The site addressed here on hemerythrin from Flexistipes poses a problem of mixed chemistry. Its helices present nonpolar proline, valine, methionine, isoleucine and leucine side chains among acidic and basic ones, beside a glycine-rich loop. A binder has to cover the nonpolar surface while leaving the nearby charges either paired or exposed to water.

Target sequence: MKSTEQLKNEHEGIKIMLEVLESIAEQVEKGRVSRLEDNDIRNTVTFFREFADKCHHTKEERELFPTLEKAGIQKEGGPIGVMLDEHEMGRNHIRAMLESLDDLAESEIAAEKFVDNAYAYVELLRQHIEKENDILFRMADLSLGSDMDNKLFQRFEEIEVKEMGEGTHEKYHKMIDEYRKKFLR

The starting design was a helical minibinder of 71 residues: DEAEEAEIEEARKLIRELLEEVEENLDGDVSDLMEQLEEILEKLEKKAPLSAVAPELFAVMDAVKAKERAQ

Modelled complex:
């Protein structure tokens, strides 16, 4: 379906940036903050806040998951509740990373907070993506007809424009390409 | 009905792959993980809907990855 294919395509970009975040966290852990540009660290965490959470998870939480609930897929005691709990855990890790950024070079406590939350976020989101791709999105593809798929796809496009602004989604795709080359050689 | 059967068969394939991963790649006592995966597989063979077993499957998927990382 177009809606789940869009989300899976976004997962591919998110997985690349998880490798970038892991590479950054490794350098911070080794005391190599001075080898990193300050903007690169902040831009990487901001990518997860804006692209992965504010845009991608909003599409899921506001449109996909309620649609699946109406189709009979349970929230509480079911797979949707698990995904929502993991979204919230991810937000807490993003928040903790953002809070640590101003003191990274000066405070071992800030550096440890960043590293612990970055590694936890990478592990959480990799597993989360697998569960969505392999299980939840397959249930969606089998539960939803083409009319509902078209409606979801339209609402996803509206969320992208409204929540991120025109052209911002393309900006993040360019960032993914740039950071892959910069950090993943 | 055909779509539901295809969904269940894909989930069975995933579980069999996890069973192989546990047996071949994980050290130590894995009997609890193996038992959980086999119970889920049995439920799917008896055609329980995937949505009913999904939280249990998610938990085992997480546990397998956590054990792999700790090694």
């Amino acid at each position: 379906m177009k809606s789940t294919e869009q989300l899976k395509n976004e997962h591919e970009g998110i997985k690349i940036m998880l490798e970038v975040l892991e590479s950054i966290a490794e350098q911070v852990e080794k005391g190599r903050v001075s080898r990193l540009e300050d903007n690169d660290i902040r831009n990487t965490v901001t990518f997860f806040r804006e692209f992965a959470d504010k845009c991608h998870h909003t599409k899921e939480e506001r449109e996909l998951f309620p649609t699946l609930e109406k189709a009979g897929i349970q929230k509480e005691g079911g797979p949707i509740g698990v995904m929502l709990d993991e979204h919230e855990m991810g937000r807490n890790h993003i928040r903790a990373m953002l809070e640590s950024l101003d003191d990274l070079a000066e405070s071992e406590i800030a550096a440890e907070k960043f590293v612990d939350n970055a590694y936890a976020y990478v592990e959480l989101l990799r597993q989360h993506i697998e569960k969505e791709n392999d299980i939840l999105f397959r249930m969606a593809d089998l539960s939803l007809g083409s009319d509902m798929d078209n409606k979801l796809f339209q609402r996803f496009e509206e969320i992208e424009v409204k929540e991120m602004g025109e052209g911002t989604h393309e900006k993040y795709h360019k960032m993914i390409d740039e950071y892959r080359k910069k950090f993943l050689r | 009905d055909e779509a539901e059967e295809a969904e269940i068969e894909e989930a069975r394939k995933l579980i069999r792959e996890l069973l192989e991963e546990v047996e071949e790649n994980l050290d130590g006592d894995v009997s609890d993980l193996m038992e959980q995966l086999e119970e889920i597989l049995e439920k799917l063979e008896k055609k329980a809907p995937l949505s009913a077993v999904a939280p249990e499957l998610f938990a085992v998927m997480d546990a397998v990855k956590a054990k792999e990382r700790a090694q």

All structures, and the effects of all mutations, were computed predictions rather than measurements. In each round, a script mutated the incumbent, meaning the best binder design up to that point.

## Round 1: Phe58Ile and Ala66Glu

Phe58Ile with Ala66Glu was predicted to weaken binding. On binder helix 3, Phe58 had lain against target Pro79, Val82, Met83, Lys131 and Ile135. The smaller isoleucine no longer reached Met83, and binder Ala54 and Pro55 lost their contacts too. Position 66 made no stable contact in either form, which suggested, without isolating it, that loss of the ring was responsible.

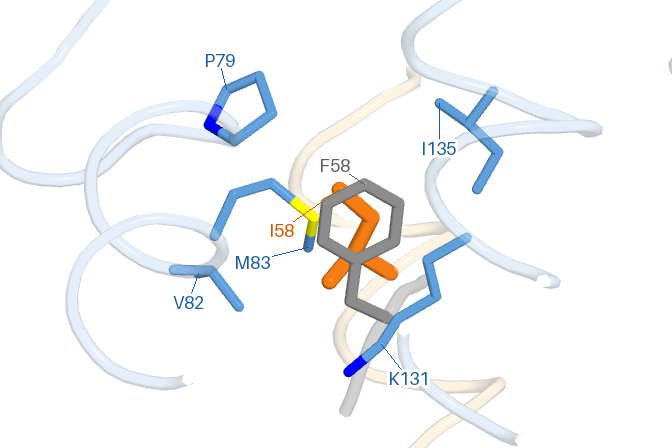
Phe58Ile is shown with the old side chain in gray, the new one in orange, and target Pro79, Val82, Met83, Lys131 and Ile135 in blue. These views use one predicted model apiece and draw its polar contacts as dashes; the text goes by what most predictions agree on, which may be fewer bonds.

## Round 2: Ala3Asp and Leu50Ile

Together, Ala3Asp and Leu50Ile were predicted to destabilize the complex. Position 3, on binder helix 1, only grazed target Leu142 before and after. On helix 3, Leu50 had spanned target Ile135 and Met139, whereas isoleucine, which branches nearer the backbone, touched only Met139. That reduced coverage may have contributed.

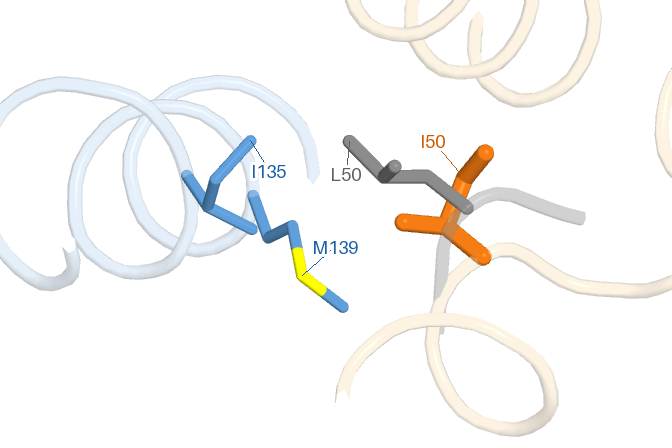
Leu50Ile is shown beside target Ile135 and Met139.

## Round 3: Asp62Val

By the model, Asp62Val made the design much less likely to bind. Asp62, on binder helix 3, had formed a salt bridge with target Lys131, despite lying near the like charge of target Glu86. Valine only brushed target Lys131 and Ile135, and the binder shifted, losing contacts with target Gly78, Pro79 and Met139. The salt bridge had probably helped to position the helix.

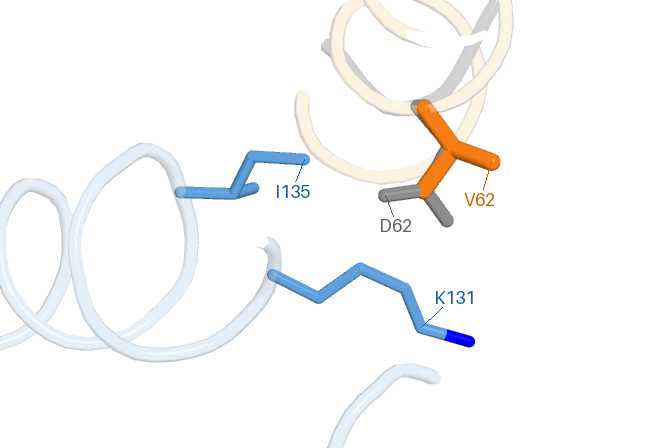
Asp62Val is shown near target Lys131 and Ile135, with the old binder overlaid on the new pose.

## Round 4: Asp62His and Arg69Tyr

The pair Asp62His and Arg69Tyr was predicted to destabilize the complex severely. It removed the binder's side of the salt bridges to target Lys131 and Glu123, respectively, and the binder could no longer be placed reliably. Loss of charge pairing was a plausible cause, although the two effects could not be separated.

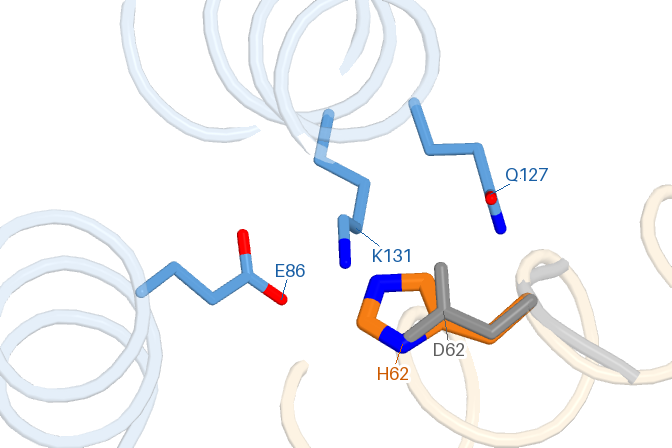
Asp62His is overlaid on the earlier pose, near target Glu86, Gln127 and Lys131.

## Round 5: Asp62Glu

Asp62Glu was predicted to weaken binding greatly, and no dependable bound arrangement emerged. Glutamate kept the negative charge while adding one methylene, so charge alone appeared insufficient. The shorter aspartate may have met target Lys131 while limiting repulsion from target Glu86.

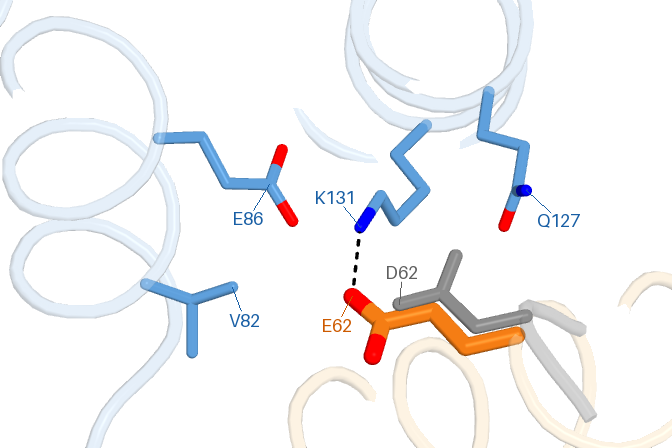
Asp62Glu is shown among target Val82, Glu86, Gln127 and Lys131.

## Round 6: Phe58Gln

Phe58Gln left the design far less likely to bind, according to the model. A polar amide replaced the ring that had covered target Pro79, Val82, Met83 and Ile135, and the binder's position became uncertain. Burying an amide against those side chains would presumably cost hydrogen bonds to water without replacing them.

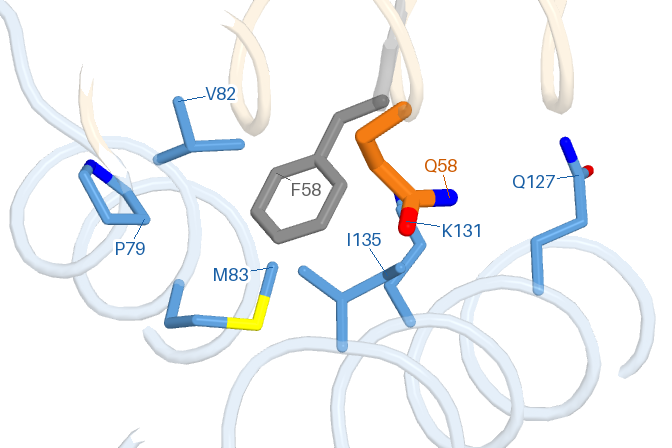
Phe58Gln is overlaid on the earlier pose, with target Pro79, Val82, Met83, Lys131 and Ile135.

## Round 7: Lys65Tyr

Lys65Tyr left predicted binding essentially unchanged and was not retained. On binder helix 3, lysine had rested against target Gln127, and tyrosine extended that contact to target Glu123 and Arg126. Binder Arg69, however, stopped packing against Glu123, so the gain and the loss may have cancelled.

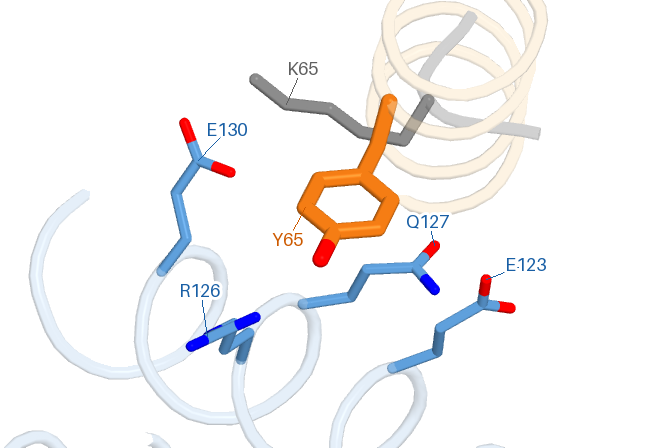
Lys65Tyr is shown with target Glu123, Arg126, Gln127 and Glu130.

## Round 8: Pro55Asp

The mutation Pro55Asp was predicted to destabilize the complex. Both residues met target Gly78 from binder helix 3, so the local contacts did not explain the result. Elsewhere, some packing was gained, but binder Glu7 approached the like charge of target Asp141. That repulsion, or the loss of proline's rigid nonpolar ring, may have mattered.

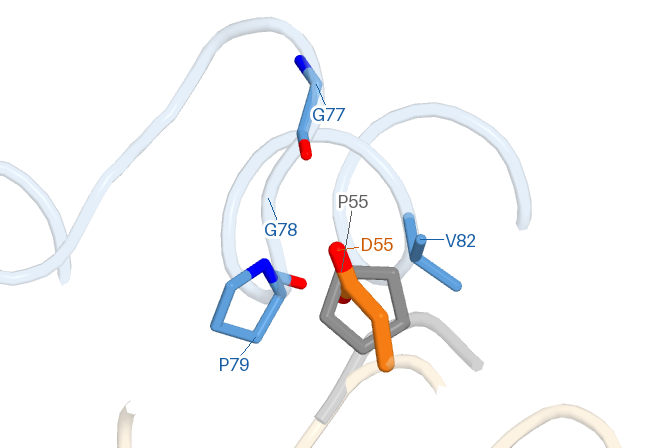
Pro55Asp is shown beside target Gly77, Gly78, Pro79 and Val82.

## Round 9: Pro55His and Asp62Lys

Combining Pro55His with Asp62Lys was predicted to weaken binding sharply, and the model settled on no reliable placement. The proline against target Gly78 was gone, and a positive charge replaced the acidic partner of target Lys131. Any attraction to target Glu86 apparently failed to compensate, though either mutation could have contributed.

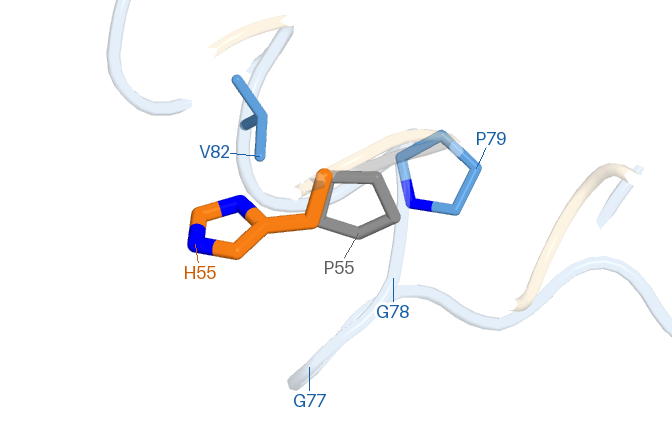
Pro55His is overlaid on the earlier pose, beside target Gly77, Gly78, Pro79 and Val82.

## Round 10: Ala54Lys and Phe58Val

With Ala54Lys and Phe58Val, the modelled design was much less likely to bind, and its bound geometry was unresolved. Both original helix 3 residues had touched target Pro79. The pair introduced a long, charged side chain beside that nonpolar patch and shrank the residue covering it, either of which could have spoiled the fit.

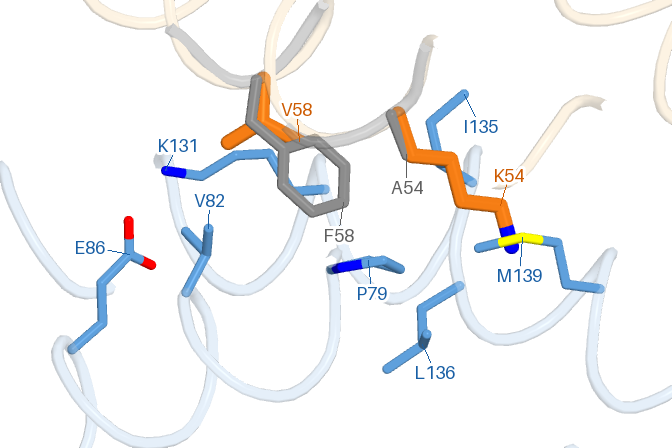
Ala54Lys and Phe58Val are overlaid on the earlier pose, with target Pro79, Val82, Lys131, Ile135 and Met139.

## Round 11: Ala54Pro

Ala54Pro was predicted to destabilize the complex strongly. Alanine had set its methyl group against target Pro79, whereas the variant yielded no trustworthy pose. Proline lacks a backbone amide hydrogen, and placing one directly before binder Pro55 may have distorted helix 3.

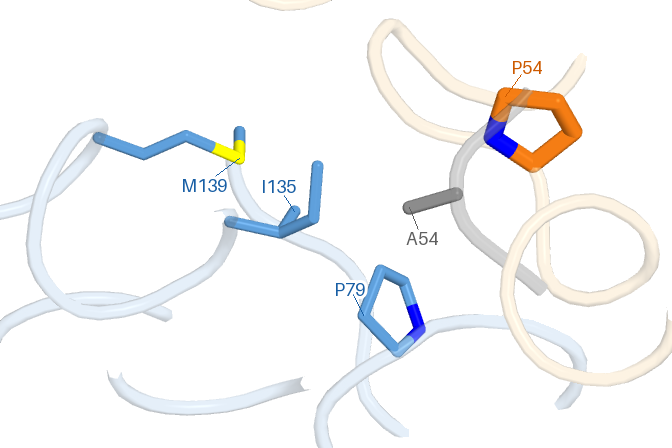
Ala54Pro is shown near target Pro79, Ile135 and Met139.

## Round 12: Ser51Val

Ser51Val was predicted to weaken binding, leaving the starting design as the incumbent. On binder helix 3, serine had only skimmed target Pro79 and Met139, while valine sat against target Ile73 and Pro79. Binder Glu10 also gained contact with target Arg138. These added contacts did not account for the decline.

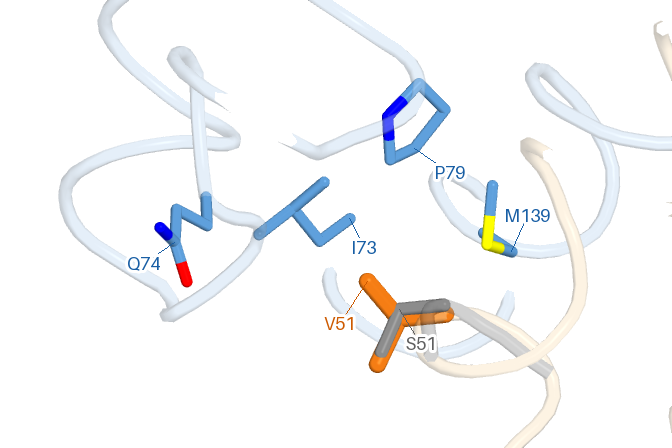
Ser51Val is shown with target Ile73, Gln74, Pro79 and Met139.

## Round 13: Lys65Arg

Lys65Arg was predicted to strengthen binding greatly, and the variant became the incumbent. Arginine kept the contact with target Gln127 and added a salt bridge to target Glu130, while binder Asp62 gained packing against target Gln127 and Lys131. The longer side chain and its broad guanidinium group probably allowed a charge pair that neither lysine nor tyrosine had made.

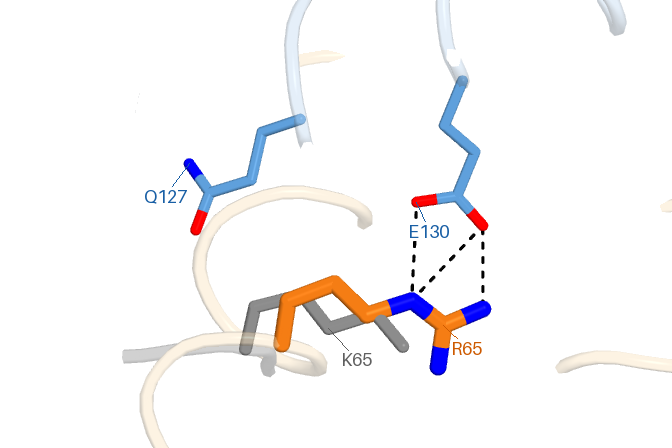
Lys65Arg is shown with target Gln127 and Glu130.

## Round 14: Phe58Lys and Arg69Tyr

Phe58Lys with Arg69Tyr made binding far less likely in the model, which could not position the binder with confidence. One mutation put a charge where the ring had covered target Val82 and Met83, and the other removed the salt bridge to target Glu123. Binder Arg65 evidently could not offset the combined change.

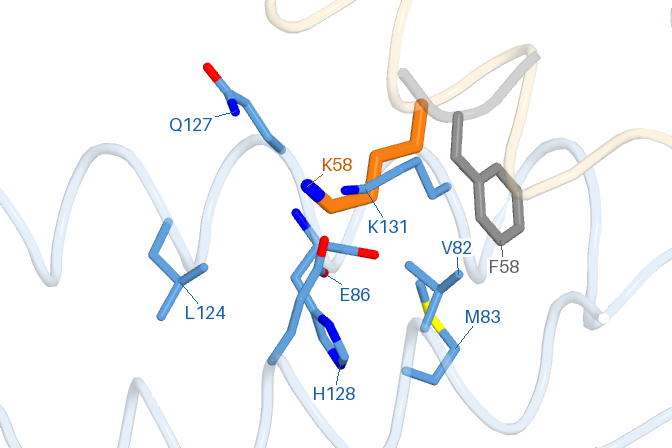
Phe58Lys is overlaid on the earlier pose, among target Val82, Met83, Glu86, Gln127 and Lys131.

## Round 15: Leu14Val and Ser51Asp

Leu14Val and Ser51Asp were together predicted to stabilize the complex, and both were carried forward with Arg65. On binder helix 1, valine kept leucine's contact with target Ile135 but not the one with target Asp134. Binder Ser51 had touched target Ile73 in the incumbent. Aspartate also reached target Gln74 and Pro79, and formed a hydrogen bond to the Gln74 backbone, while binder Asp62 lost one to target Gln127.

A carboxylate can accept a hydrogen bond from a loop backbone, as the valine tried at position 51 could not. This offered a plausible explanation, but neither mutation was tested alone.

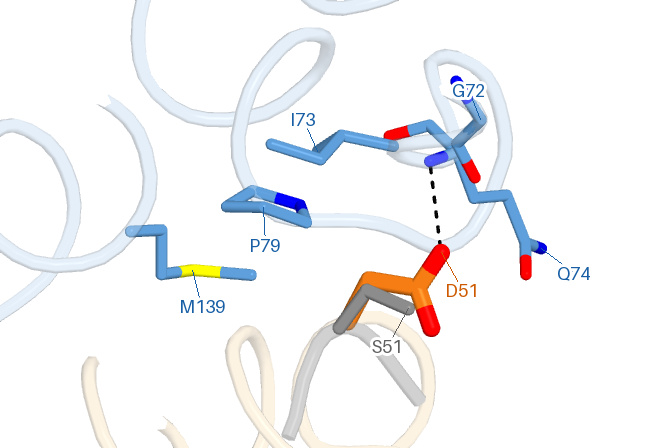
Ser51Asp is shown with target Gly72, Ile73, Gln74, Pro79 and Met139.

## Round 16: Ala3Gly and Pro55Arg

Ala3Gly with Pro55Arg was predicted to weaken binding severely. Binder position 3 still only grazed target Leu142. Arginine kept proline's contacts with target Gly78 and Val82 and added Gly77, but among other rearrangements, binder Leu50 lost target Met139. The mixed contact changes gave no clear explanation. Removing proline and introducing glycine may each have loosened the binder's backbone.

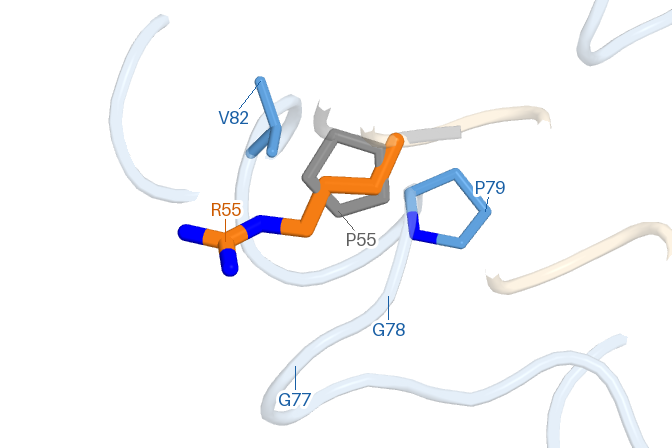
Pro55Arg is shown beside target Gly77, Gly78, Pro79 and Val82.

## Round 17: Glu7Tyr

Glu7Tyr was predicted to destabilize the complex greatly, and the incumbent stood. On binder helix 1, tyrosine preserved the packing against target Met139 and Leu142 but lost glutamate's hydrogen bond to target Ser143. Although binder Asp62 regained its hydrogen bond to target Gln127, the flexible carboxylate at position 7 appeared to suit this edge of the site better than a bulky ring.

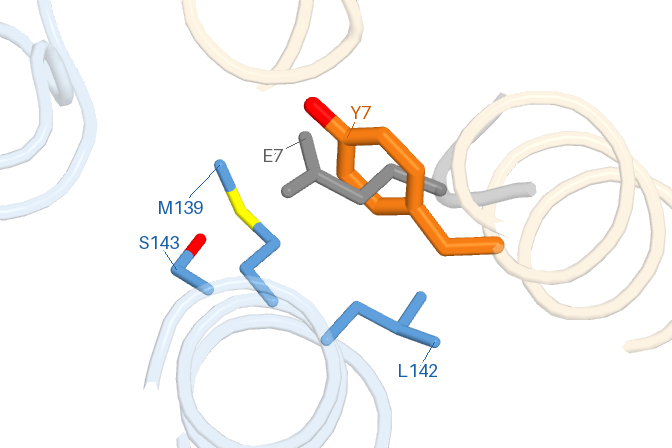
Glu7Tyr is shown with target Met139, Leu142 and Ser143.

## The final design and the target's preferences

The best design was that of round 15, which carried Leu14Val, Ser51Asp and Lys65Arg. Its interface was modelled with confidence, and it was predicted to bind far better than the starting design.

Final sequence: DEAEEAEIEEARKVIRELLEEVEENLDGDVSDLMEQLEEILEKLEKKAPLDAVAPELFAVMDAVRAKERAQ

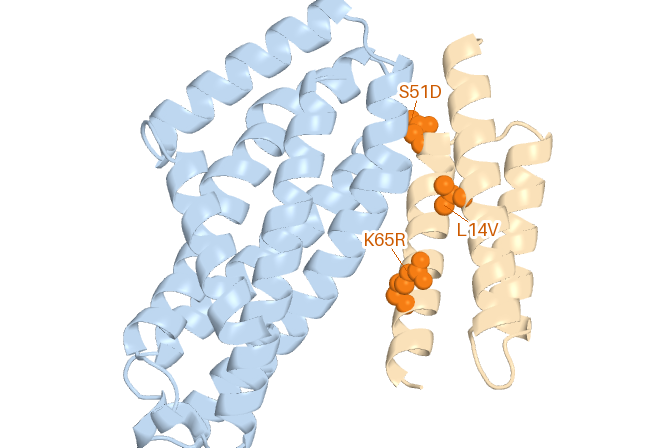
The final complex is shown with the target in pale blue, the binder in pale orange, and the side chains that differ from the start as orange spheres.

The predictions favored a nonpolar center on binder helix 3. They preferred aromatic Phe58 over target Pro79, Val82, Met83 and Ile135, with small Ala54 and rigid Pro55 beside it and Leu50 against target Met139. Binder Leu57 and Met61 also covered target Ile135, although neither was varied.

Farther along that helix, they favored charges of the right reach as well as the right sign: binder Asp62 for target Lys131, binder Arg65 for target Glu130, and binder Arg69 for target Glu123. Arg65 gave the only improvement traced to a single mutation, whereas Arg69 was changed only in pairs. At the other end of the interface, the favored design used carboxylates as hydrogen bond acceptors, with binder Glu7 meeting target Ser143 and binder Asp51, introduced alongside Val14, meeting the backbone of target Gln74.

The predictions argued against smaller or polar residues at binder position 58, proline at 54, valine at 51, tyrosine at 7, and replacement of Pro55 or Asp62, the latter even by glutamate. Extra packing at positions 51 and 65 brought no predicted gain alone, and the residues retained there each added a specific polar interaction with the target.